Scientist: How can an antibody grip a site where exposed hydrophobic side chains lie among charged and polar groups that resist giving up their water? The target is a Hedgehog/Intein (Hint) domain-containing protein from Gluconobacter.

Target sequence: MAATTITVGDVVKWRGSLHVIAEIQSGNAALCPVFPTRTIRHRADILIEFPDTLHLGLVDGALIRCEPFVFHNACKLTKDGSLSPALLCRMRRAIEREMDARRVEAGVAKYLVR

Starting antibody Fv: VH: QVQLVQSGAEVKKPGSSVKVSCKASGGSVSDLVISWVRQAPGQGLEWMGWISSKYGTLNYAQKFQGRVIITADESSNTAYMELNSLKSEDTAVYYCAKINTIFFKAIPMFHFYGLDIWGQGTMVTVSS VL: DIVLTQTPLSLPVSLGDQASISCRSSQSLLDDDGENRLHWYLQKPGQSPKLLIYKASNRASGVPDRFSGSGSGTDFTLKISRVEAEDLGVYFCSQGLNPKSITFGAGTKLELK

Modelled complex:
């Protein structure tokens, strides 16, 4: 069986939780957590809306938290799906906004530096 | 291979400031995350902060917040650490060191996989 | 802050001995990606520290295979299978689980009997 290539925009599962691959470098991934049910909102959150919720097996109110963290050895991740191009674009923009905000705050968030 | 060369030893009076330089060679300082660590005589290691000029980000240890200024100058390929309001307790060898990490292209984040390249150290003595 | 406790503080050895150094963390160093954010350094007399082991068990470039790291969570061990003269010095463990709070152990001095 040919190996499945993991790429940016893939939805992956690790320890029972979903994540989106935001970037891959040298076998490491930057992952954004997916919250499948509504929770306390964070400024970096974007909503996953229909039809993306249907395609990903999620309910309305699911979120991507656009605060990536580094995952070592991305080959350990299991692909569960992919974002639509439009949702991927929204995620990338949300990541950029959050990084710009943190640059202004002169802070380093845990999800940006580990 | 990247190398880090630091400025020479300094003797300072209490209440003054010191600025230690750390010149990179074999690579651009903009592609490095430079950390500063000090070691008082006969003591262990104490982390002070780091800078990534590529990402425009920096982080100071809480103990030094408000007294330390860490900068990098791409034109001279040099990082700097300035410590203000010096006290005798600040007498130490000050090291710059490169964080062992992987840079992402679009996302300004990195891992801390230890400090893999160290400067030779700069002795700063604070005495009356 | 995460406190790292090294034992022993001094380890007298003969050349050719096996040596074992312990580092215990006040909190788990196991990160979200299943890796431990614990690192080992050797500082030889009059020199800067040098990275030996990163992420508990990975040897840094140029480090001989007689050095090995093990452990997970709160308990970590550095072993030297056959001590050589160039291995003498002070060994530090360090953690960087939160990059805003990097800490070091107090050190273990490996010295001749």
């Amino acid at each position: 069986m040919a190996a499945t290539t993991i790429t940016v925009g893939d939805v992956v599962k690790w320890r029972g939780s979903l994540h989106v691959i935001a970037e891959i470098q040298s076998g490491n991934a930057a992952l954004c957590p997916v919250f499948p049910t509504r929770t306390i909102r964070h400024r970096a959150d974007i909503l996953i809306e229909f039809p993306d919720t249907l395609h990903l097996g999620l309910v309305d109110g699911a979120l991507i938290r656009c605060e990536p963290f580094v995952f070592h050895n991305a080959c350990k991740l299991t692909k569960d799906g992919s974002l639509s191009p439009a949702l991927l674009c929204r995620m990338r923009r949300a990541i950029e906004r959050e990084m710009d905000a943190r640059r202004v705050e002169a802070g380093v968030a845990k999800y940006l530096v580990r | 291979q990247v190398q880090l060369v630091q400025s020479g030893a300094e003797v300072k009076k209490p209440g003054s400031s010191v600025k230690v330089s750390c010149k990179a060679s074999g690579g651009s300082v903009s592609d490095l995350v430079i950390s500063w660590v000090r070691q008082a005589p006969g003591q262990g290691l104490e982390w002070m902060g780091w800078i990534s000029s590529k990402y425009g980000t920096l982080n100071y240890a809480q103990k030094f917040q408000g007294r330390v200024i860490i900068t990098a100058d791409e034109s001279s390929n040099t990082a700097y650490m300035e410590l203000n309001s010096l006290k005798s307790e600040d007498t130490a060898v000050y090291y710059c060191a490169k964080i062992n990490t992987i840079f992402f292209k679009a996302i300004p984040m990195f891992h801390f996989y230890g400090l893999d390249i160290w400067g030779q150290g700069t002795m700063v003595t604070v005495s009356s | 802050d995460i406190v790292l406790t090294q034992t022993p503080l001094s380890l007298p050895v003969s050349l050719g001995d096996q040596a074992s150094i312990s580092c215990r963390s006040s909190q788990s160093l196991l990160d979200d990606d299943g890796e431990n954010r614990l690192h080992w350094y050797l500082q030889k007399p009059g020199q800067s520290p040098k990275l030996l082991i990163y992420k508990a068990s990975n040897r840094a470039s140029g480090v001989p295979d007689r050095f090995s790291g093990s452990g997970s969570g709160t308990d970590f061990t550095l072993k030297i299978s056959r001590v050589e003269a160039e291995d003498l010095g002070v060994y530090f463990c360090s953690q960087g689980l939160n990059p805003k709070s990097i800490t070091f152990g107090a050190g273990t001095k490996l010295e001749l009997k």

Colleague: It must cover the greasy surface while offering partners to the polar groups it buries. Every structure and binding effect we discuss is a computational prediction, not a measurement. H: and L: mark the antibody's heavy and light chains, and unprefixed residues are the target's. Numbering is sequential along each chain. The template is the best design so far.

Scientist: Take H:p.Lys105Glu, H:p.Tyr113Glu and L:p.Asp33Glu. What happens?

Colleague: H:Lys105 touches Gln25 and makes a backbone hydrogen bond to Glu23, H:Tyr113 grazes Asn28 and His72, and L:Asp33 contacts Phe71, His72 and Lys76. Predicted binding is reduced, with no reliable pose. A new carboxylate near Glu23 may be repelled.

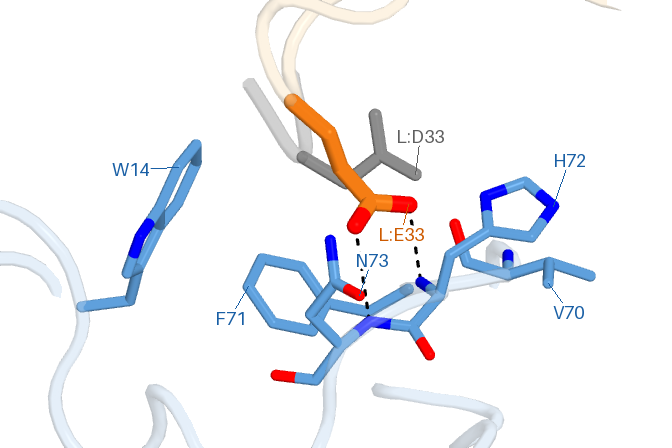
L:p.Asp33Glu near Phe71 and His72, with the old side chain gray, the new one orange and target residues blue. Throughout, dashed lines are the polar contacts of just the one model drawn; the description keeps to bonds found in a majority of the models.

Scientist: And H:p.Asn59Leu, H:p.Phe103Asn and H:p.Tyr113His?

Colleague: H:Asn59 has no steady contact, H:Phe103 brushes Gln25, and H:Tyr113 skims Asn28 and His72. This candidate underperforms in silico and cannot be placed confidently. Such light contacts don't explain why.

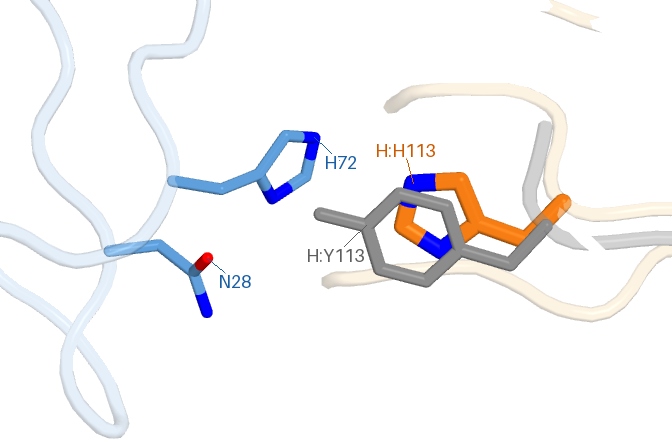
H:p.Tyr113His beside Asn28 and His72.

Scientist: What about H:p.Ser53Ala, H:p.Met109Leu and L:p.Pro99Glu?

Colleague: H:Ser53 lacks a stable partner, H:Met109 rests on Pro68, Phe69 and Val70, and L:Pro99 meets Val113. Predicted binding is improved, making this the template. H:Leu109 keeps methionine's partners, H:Ala53 grazes Leu112, and L:Glu99 holds nothing steadily. The pose shifts, bringing H:Leu58, H:Ile69 and H:Thr71 against Tyr111. That added packing may explain the gain, though no single mutation can be credited.

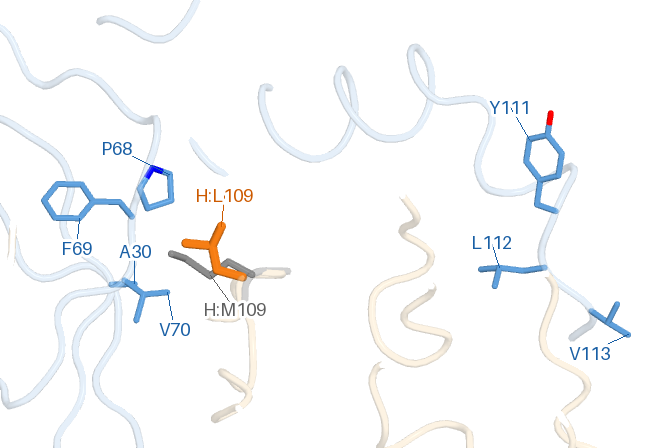
H:p.Met109Leu with Pro68, Phe69 and Val70.

Scientist: How do H:p.Leu58Arg, H:p.Ile107Arg and L:p.Asp33Asn fare?

Colleague: H:Leu58 touches Tyr111, H:Ile107 nestles against Ala22, Pro68 and Ile95, and L:Asp33 contacts Phe71, His72 and Lys76. The calculation strongly disfavors the candidate and finds no dependable pose. Arginine's charge probably suits those hydrophobic surroundings poorly.

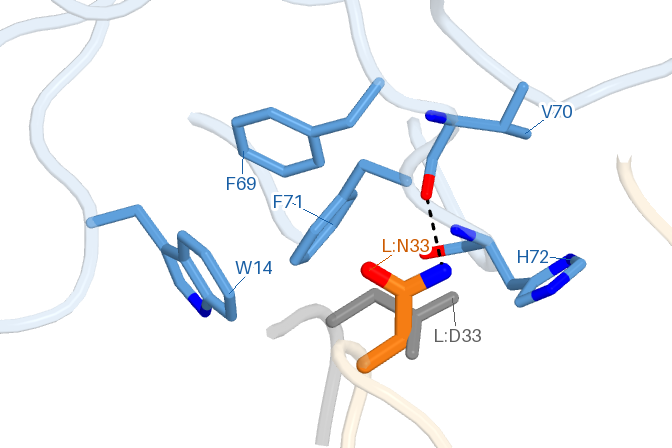
L:p.Asp33Asn near Trp14, Phe71 and His72.

Scientist: Consider H:p.Ile102Pro, H:p.Leu109Asn and L:p.Asp33Tyr.

Colleague: H:Ile102 lies against Gln25 and Ser26, H:Leu109 covers Pro68 through Val70, and L:Asp33 hydrogen-bonds to the His72 backbone. Predicted binding is greatly reduced, and placement is uncertain. A polar amide on the greasy patch could be responsible, as could proline's constraint or tyrosine's bulk.

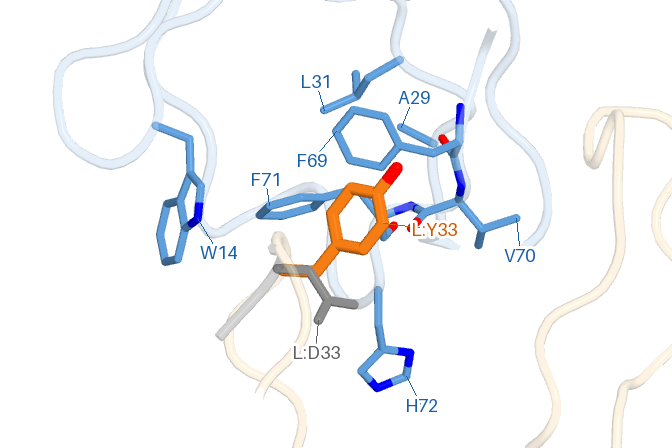
L:p.Asp33Tyr laid onto the template's pose, near Phe71 and His72.

Scientist: What of H:p.Phe104Val, H:p.Tyr113Thr and L:p.Gly34Ile?

Colleague: H:Phe104, in CDR-H3, spans strand residues Glu23 to Gln25, Asn28 to Ala30, and Val70. H:Tyr113 hydrogen-bonds to His72, while L:Gly34 brushes Trp14 and Arg15. The candidate underperforms badly in silico, without a trustworthy pose. Valine likely cannot cover what the ring covers.

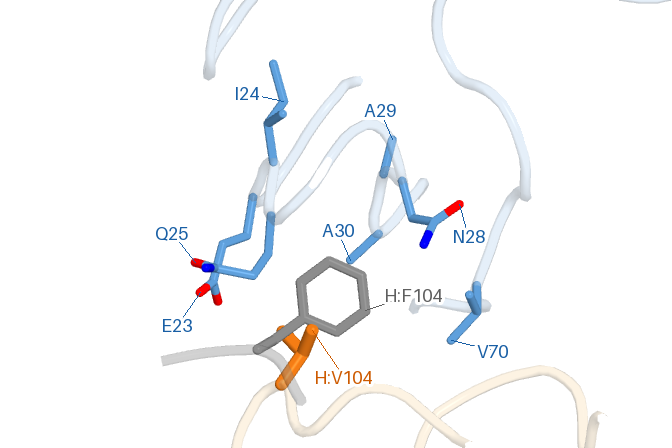
H:p.Phe104Val overlaid on the template's pose, with Gln25, Ala30 and Val70.

Scientist: And H:p.Gly56Val, H:p.Phe104Trp and L:p.Glu35Gln?

Colleague: H:Gly56 skims Arg103, Val108 and Leu112, H:Phe104 occupies its strand patch, and L:Glu35 touches His72 and salt-bridges Lys76. These are strongly disfavored by the calculation, with no settled pose. Tryptophan may be oversized, but glutamine also removes a pairing charge.

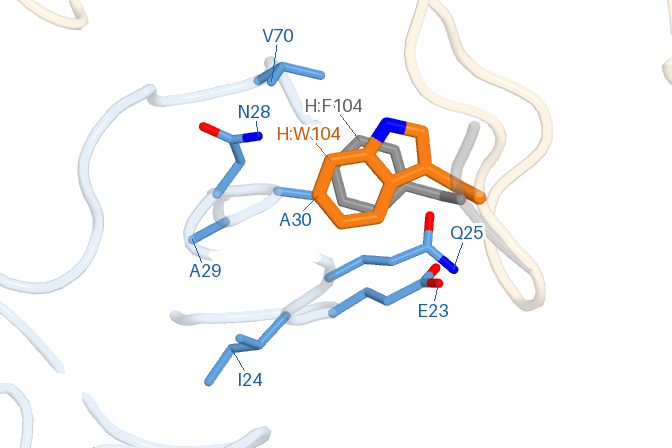
H:p.Phe104Trp among Glu23, Asn28 and Val70.

Scientist: What do L:p.Asp32Pro and L:p.Asp33Glu do?

Colleague: In CDR-L1, L:Asp32 touches Phe69 and makes a backbone hydrogen bond to Trp14, while L:Asp33 engages Phe71, His72 and Lys76. The pair outperforms the template in silico and is carried forward. L:Pro32 still meets Phe69. L:Glu33 retains Phe71 and His72, takes over the Trp14 bond and salt-bridges Lys76. Longer reach and a stiffer loop plausibly help. The same glutamate appears in an earlier disfavored candidate, so accompanying mutations matter.

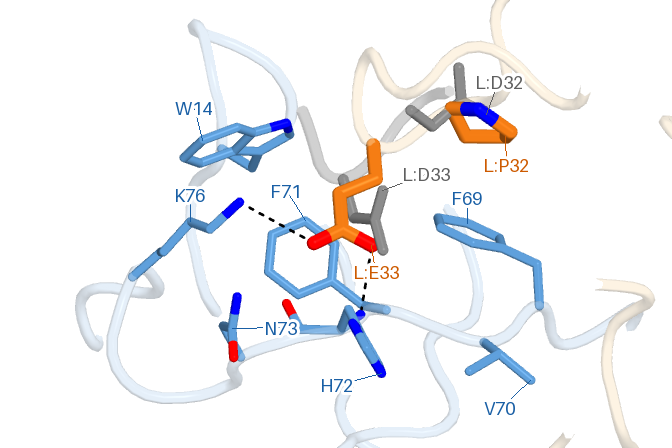
L:p.Asp32Pro and L:p.Asp33Glu with Trp14, Phe69, His72 and Lys76.

Scientist: Next, H:p.Ala106Asp, H:p.Gly114Ala and L:p.Leu30Glu?

Colleague: Only H:Ala106 has a steady contact, a backbone hydrogen bond to Glu23. Predicted binding is sharply reduced. The antibody sits differently, and none of the new residues engages the target consistently. Repulsion between H:Asp106 and Glu23 may displace the loop.

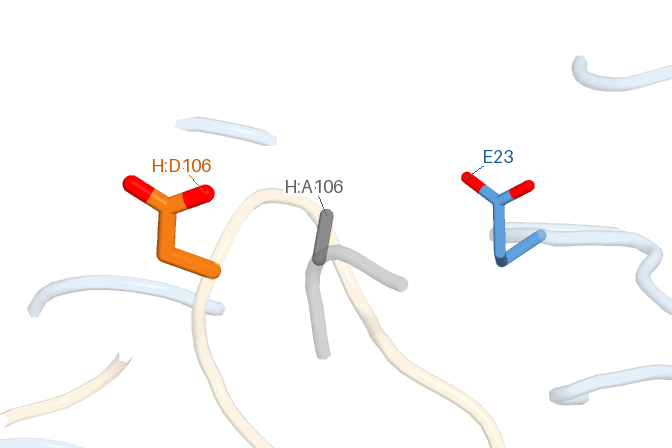
H:p.Ala106Asp and the target's Glu23.

Scientist: How about H:p.Leu109Phe with H:p.His111Tyr?

Colleague: Both original residues lean on Val70, and H:Leu109 also meets Pro68 and Phe69. The calculation heavily disfavors this pair, yielding no credible pose. Two enlarged side chains may crowd the same spot.

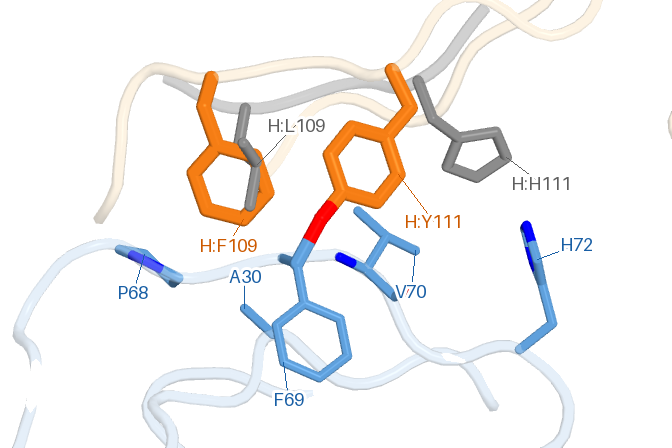
H:p.Leu109Phe and H:p.His111Tyr around Pro68, Val70 and His72.

Scientist: And H:p.Phe110Met, H:p.His111Phe and L:p.Glu33Val?

Colleague: H:Phe110 grazes Val70, H:His111 presses against it, and L:Glu33 bonds with Trp14, His72 and Lys76. Predicted binding is reduced. H:Met110 has no lasting contact, H:Phe111 touches Val70 and His72, L:Val33 meets Trp14, Phe69 and Phe71, and H:Lys105 leaves Gln25. The hydrophobic contacts apparently fail to repay the lost hydrogen bonds and salt bridge.

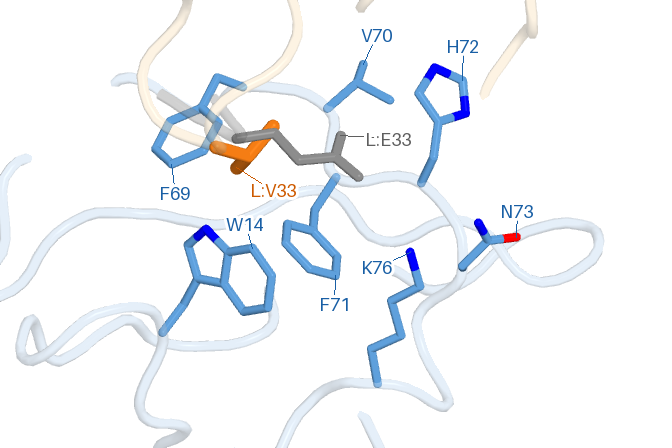
L:p.Glu33Val near Trp14, Phe69, Phe71 and Lys76.

Scientist: What follows from H:p.Pro108Thr, H:p.Tyr113His and L:p.Gly34Lys?

Colleague: H:Pro108 rests on Met99, H:Tyr113 lies against His72, and L:Gly34 just reaches Arg15. The candidate underperforms greatly in silico, its placement unresolved. Lysine near Arg15 might be repelled, or CDR-L1 may need glycine there.

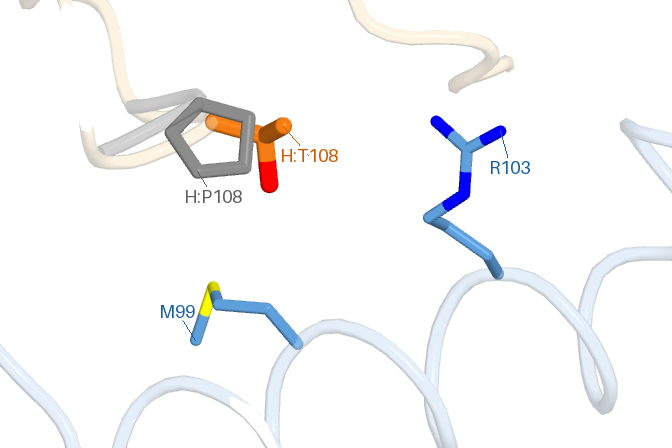
H:p.Pro108Thr beside Met99 and Arg103.

Scientist: Consider H:p.Ile51Asp, H:p.Phe104Pro and L:p.Arg37Val.

Colleague: H:Ile51 touches Leu112, H:Phe104 covers the strands, and L:Arg37 has no regular target partner. Predicted binding is much reduced, and no convincing pose emerges. Removing the ring and charging a hydrophobic position probably both cost something.

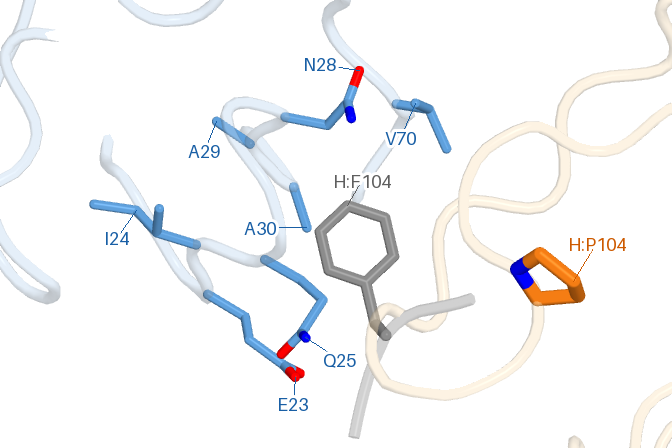
H:p.Phe104Pro superimposed on the template's pose, near Gln25, Ala30 and Val70.

Scientist: What about H:p.Leu58Phe, H:p.Ile107Arg and H:p.His111Val?

Colleague: H:Leu58 contacts Val108 and Tyr111, H:Ile107 sits among Ala22, Pro68 and Ile95, and H:His111 meets Val70. The calculation strongly disfavors this set and leaves its pose in doubt. H:Arg107 is again a suspect among nonpolar neighbors, though its effect isn't isolated.

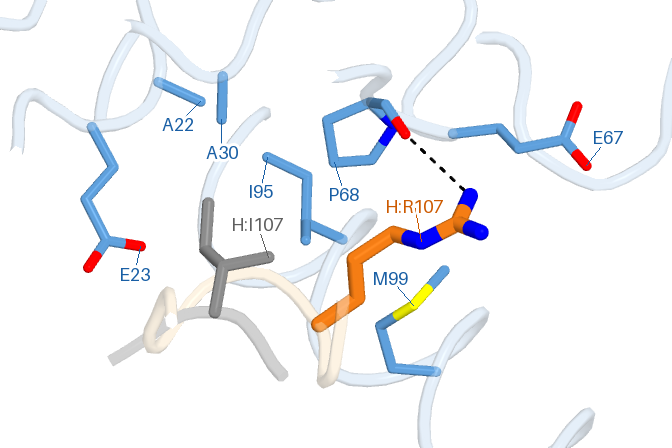
H:p.Ile107Arg with Ala22, Pro68 and Ile95.

Scientist: And H:p.Phe104Leu with L:p.Glu33Ser?

Colleague: H:Phe104 reaches Glu23, Gln25, Asn28 to Ala30, and Val70, while L:Glu33 engages Trp14, Phe71, His72 and Lys76. Predicted binding is markedly reduced. H:Leu104 keeps only Ala30 and Val70, and L:Ser33 only Phe71. H:Lys105 trades packing against Gln25 for a backbone hydrogen bond. Both replacements seem too small for their sites.

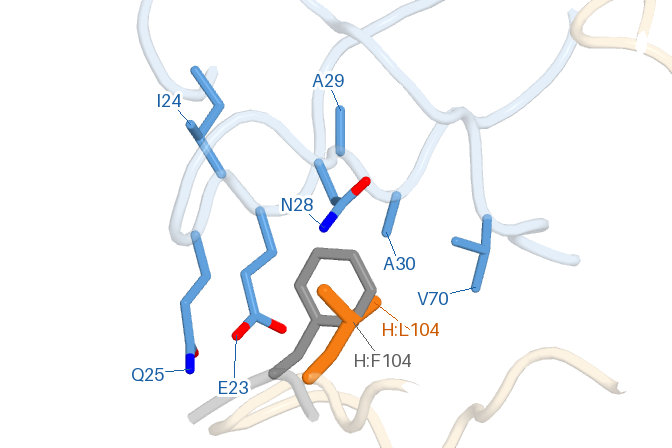
H:p.Phe104Leu near Gln25, Ala30 and Val70.

Scientist: How does H:p.Phe104Gly with H:p.Tyr113His fare?

Colleague: The original rings lie on the strand patch and His72, respectively. This candidate underperforms by a wide margin in silico, lacking a reliable pose. Glycine presumably leaves the patch uncovered.

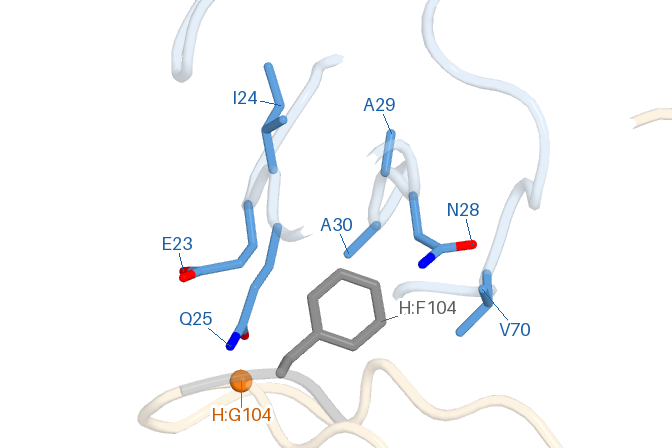
H:p.Phe104Gly with Glu23, Asn28, Ala30 and Val70.

Scientist: And H:p.Asn100Glu, H:p.Pro108Gly and H:p.Tyr113Glu?

Colleague: H:Asn100 has no steady contact, H:Pro108 touches Met99, and H:Tyr113 rests on His72. Predicted binding is greatly improved, and this becomes the template. H:Gly108 makes a backbone hydrogen bond to Arg103, H:Glu113 hydrogen-bonds to His72, and H:Glu100 remains unengaged.

The pose shifts too. In CDR-H2, H:Trp50 gains Val108 as H:Leu58 loses it, H:Ile51 moves from Leu112 to Tyr111, and H:Gly56 bonds backbone to backbone with Tyr111, which H:Ile69 releases. Glycine's flexibility may permit this reseating, but the mutations arrive together, and H:Glu113 also occurs in a disfavored candidate.

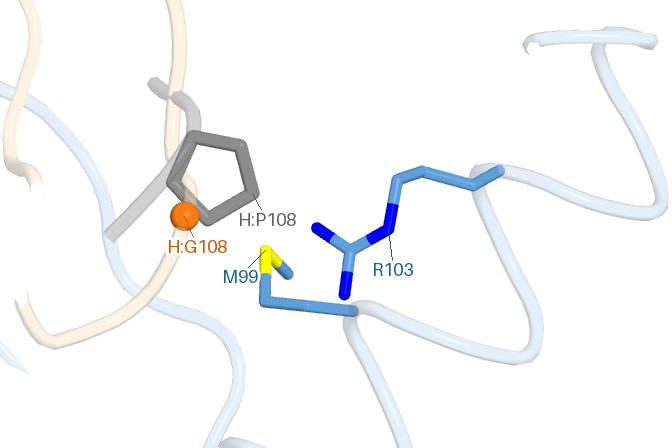
H:p.Pro108Gly beside Met99 and Arg103.

Scientist: Which design is best overall?

Colleague: That one. It far outperforms the start in silico, with a confidently predicted interface. It carries H:p.Ser53Ala, H:p.Asn100Glu, H:p.Pro108Gly, H:p.Met109Leu, H:p.Tyr113Glu, L:p.Asp32Pro, L:p.Asp33Glu and L:p.Pro99Glu.

Final sequence: VH: QVQLVQSGAEVKKPGSSVKVSCKASGGSVSDLVISWVRQAPGQGLEWMGWISAKYGTLNYAQKFQGRVIITADESSNTAYMELNSLKSEDTAVYYCAKIETIFFKAIGLFHFEGLDIWGQGTMVTVSS VL: DIVLTQTPLSLPVSLGDQASISCRSSQSLLDPEGENRLHWYLQKPGQSPKLLIYKASNRASGVPDRFSGSGSGTDFTLKISRVEAEDLGVYFCSQGLNEKSITFGAGTKLELK

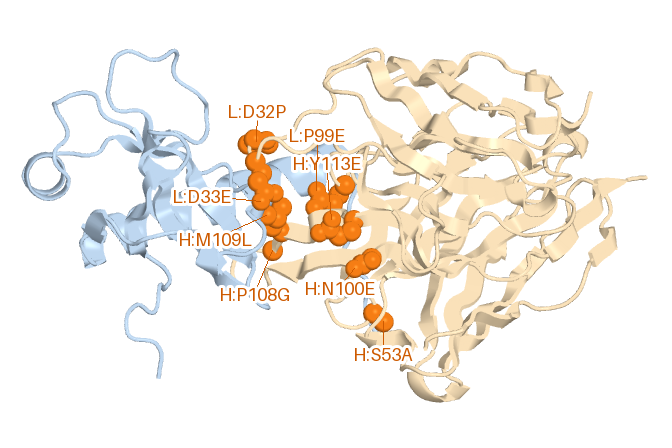
The whole final complex, with the target pale blue, the binder pale orange and side chains that differ from the start as orange spheres.

Scientist: So what does this target want from a binder?

Colleague: The predictions favor a closely fitted hydrophobic center in CDR-H3: H:Phe104 across the strands, and aliphatic H:Ile107 and H:Leu109 around Pro68, Ile95 and Met99. Backbone hydrogen bonds tie H:Lys105 through H:Ile107 to Glu23, and flexible H:Gly108 to Arg103. Around His72 they favor polar partners, namely H:His111, H:Glu113 and L:Glu33, with L:Pro32 against Phe69. CDR-H2 adds packing and backbone bonds along the loop from Val108 to Tyr111.

Because the mutations come in groups, the warnings are inferences. The calculations argue against replacing H:Phe104 with anything smaller or larger, putting charged or polar groups at H:Ile107 or H:Leu109, crowding Val70, adding acids beside Glu23, or stripping L:Glu33 of its carboxylate.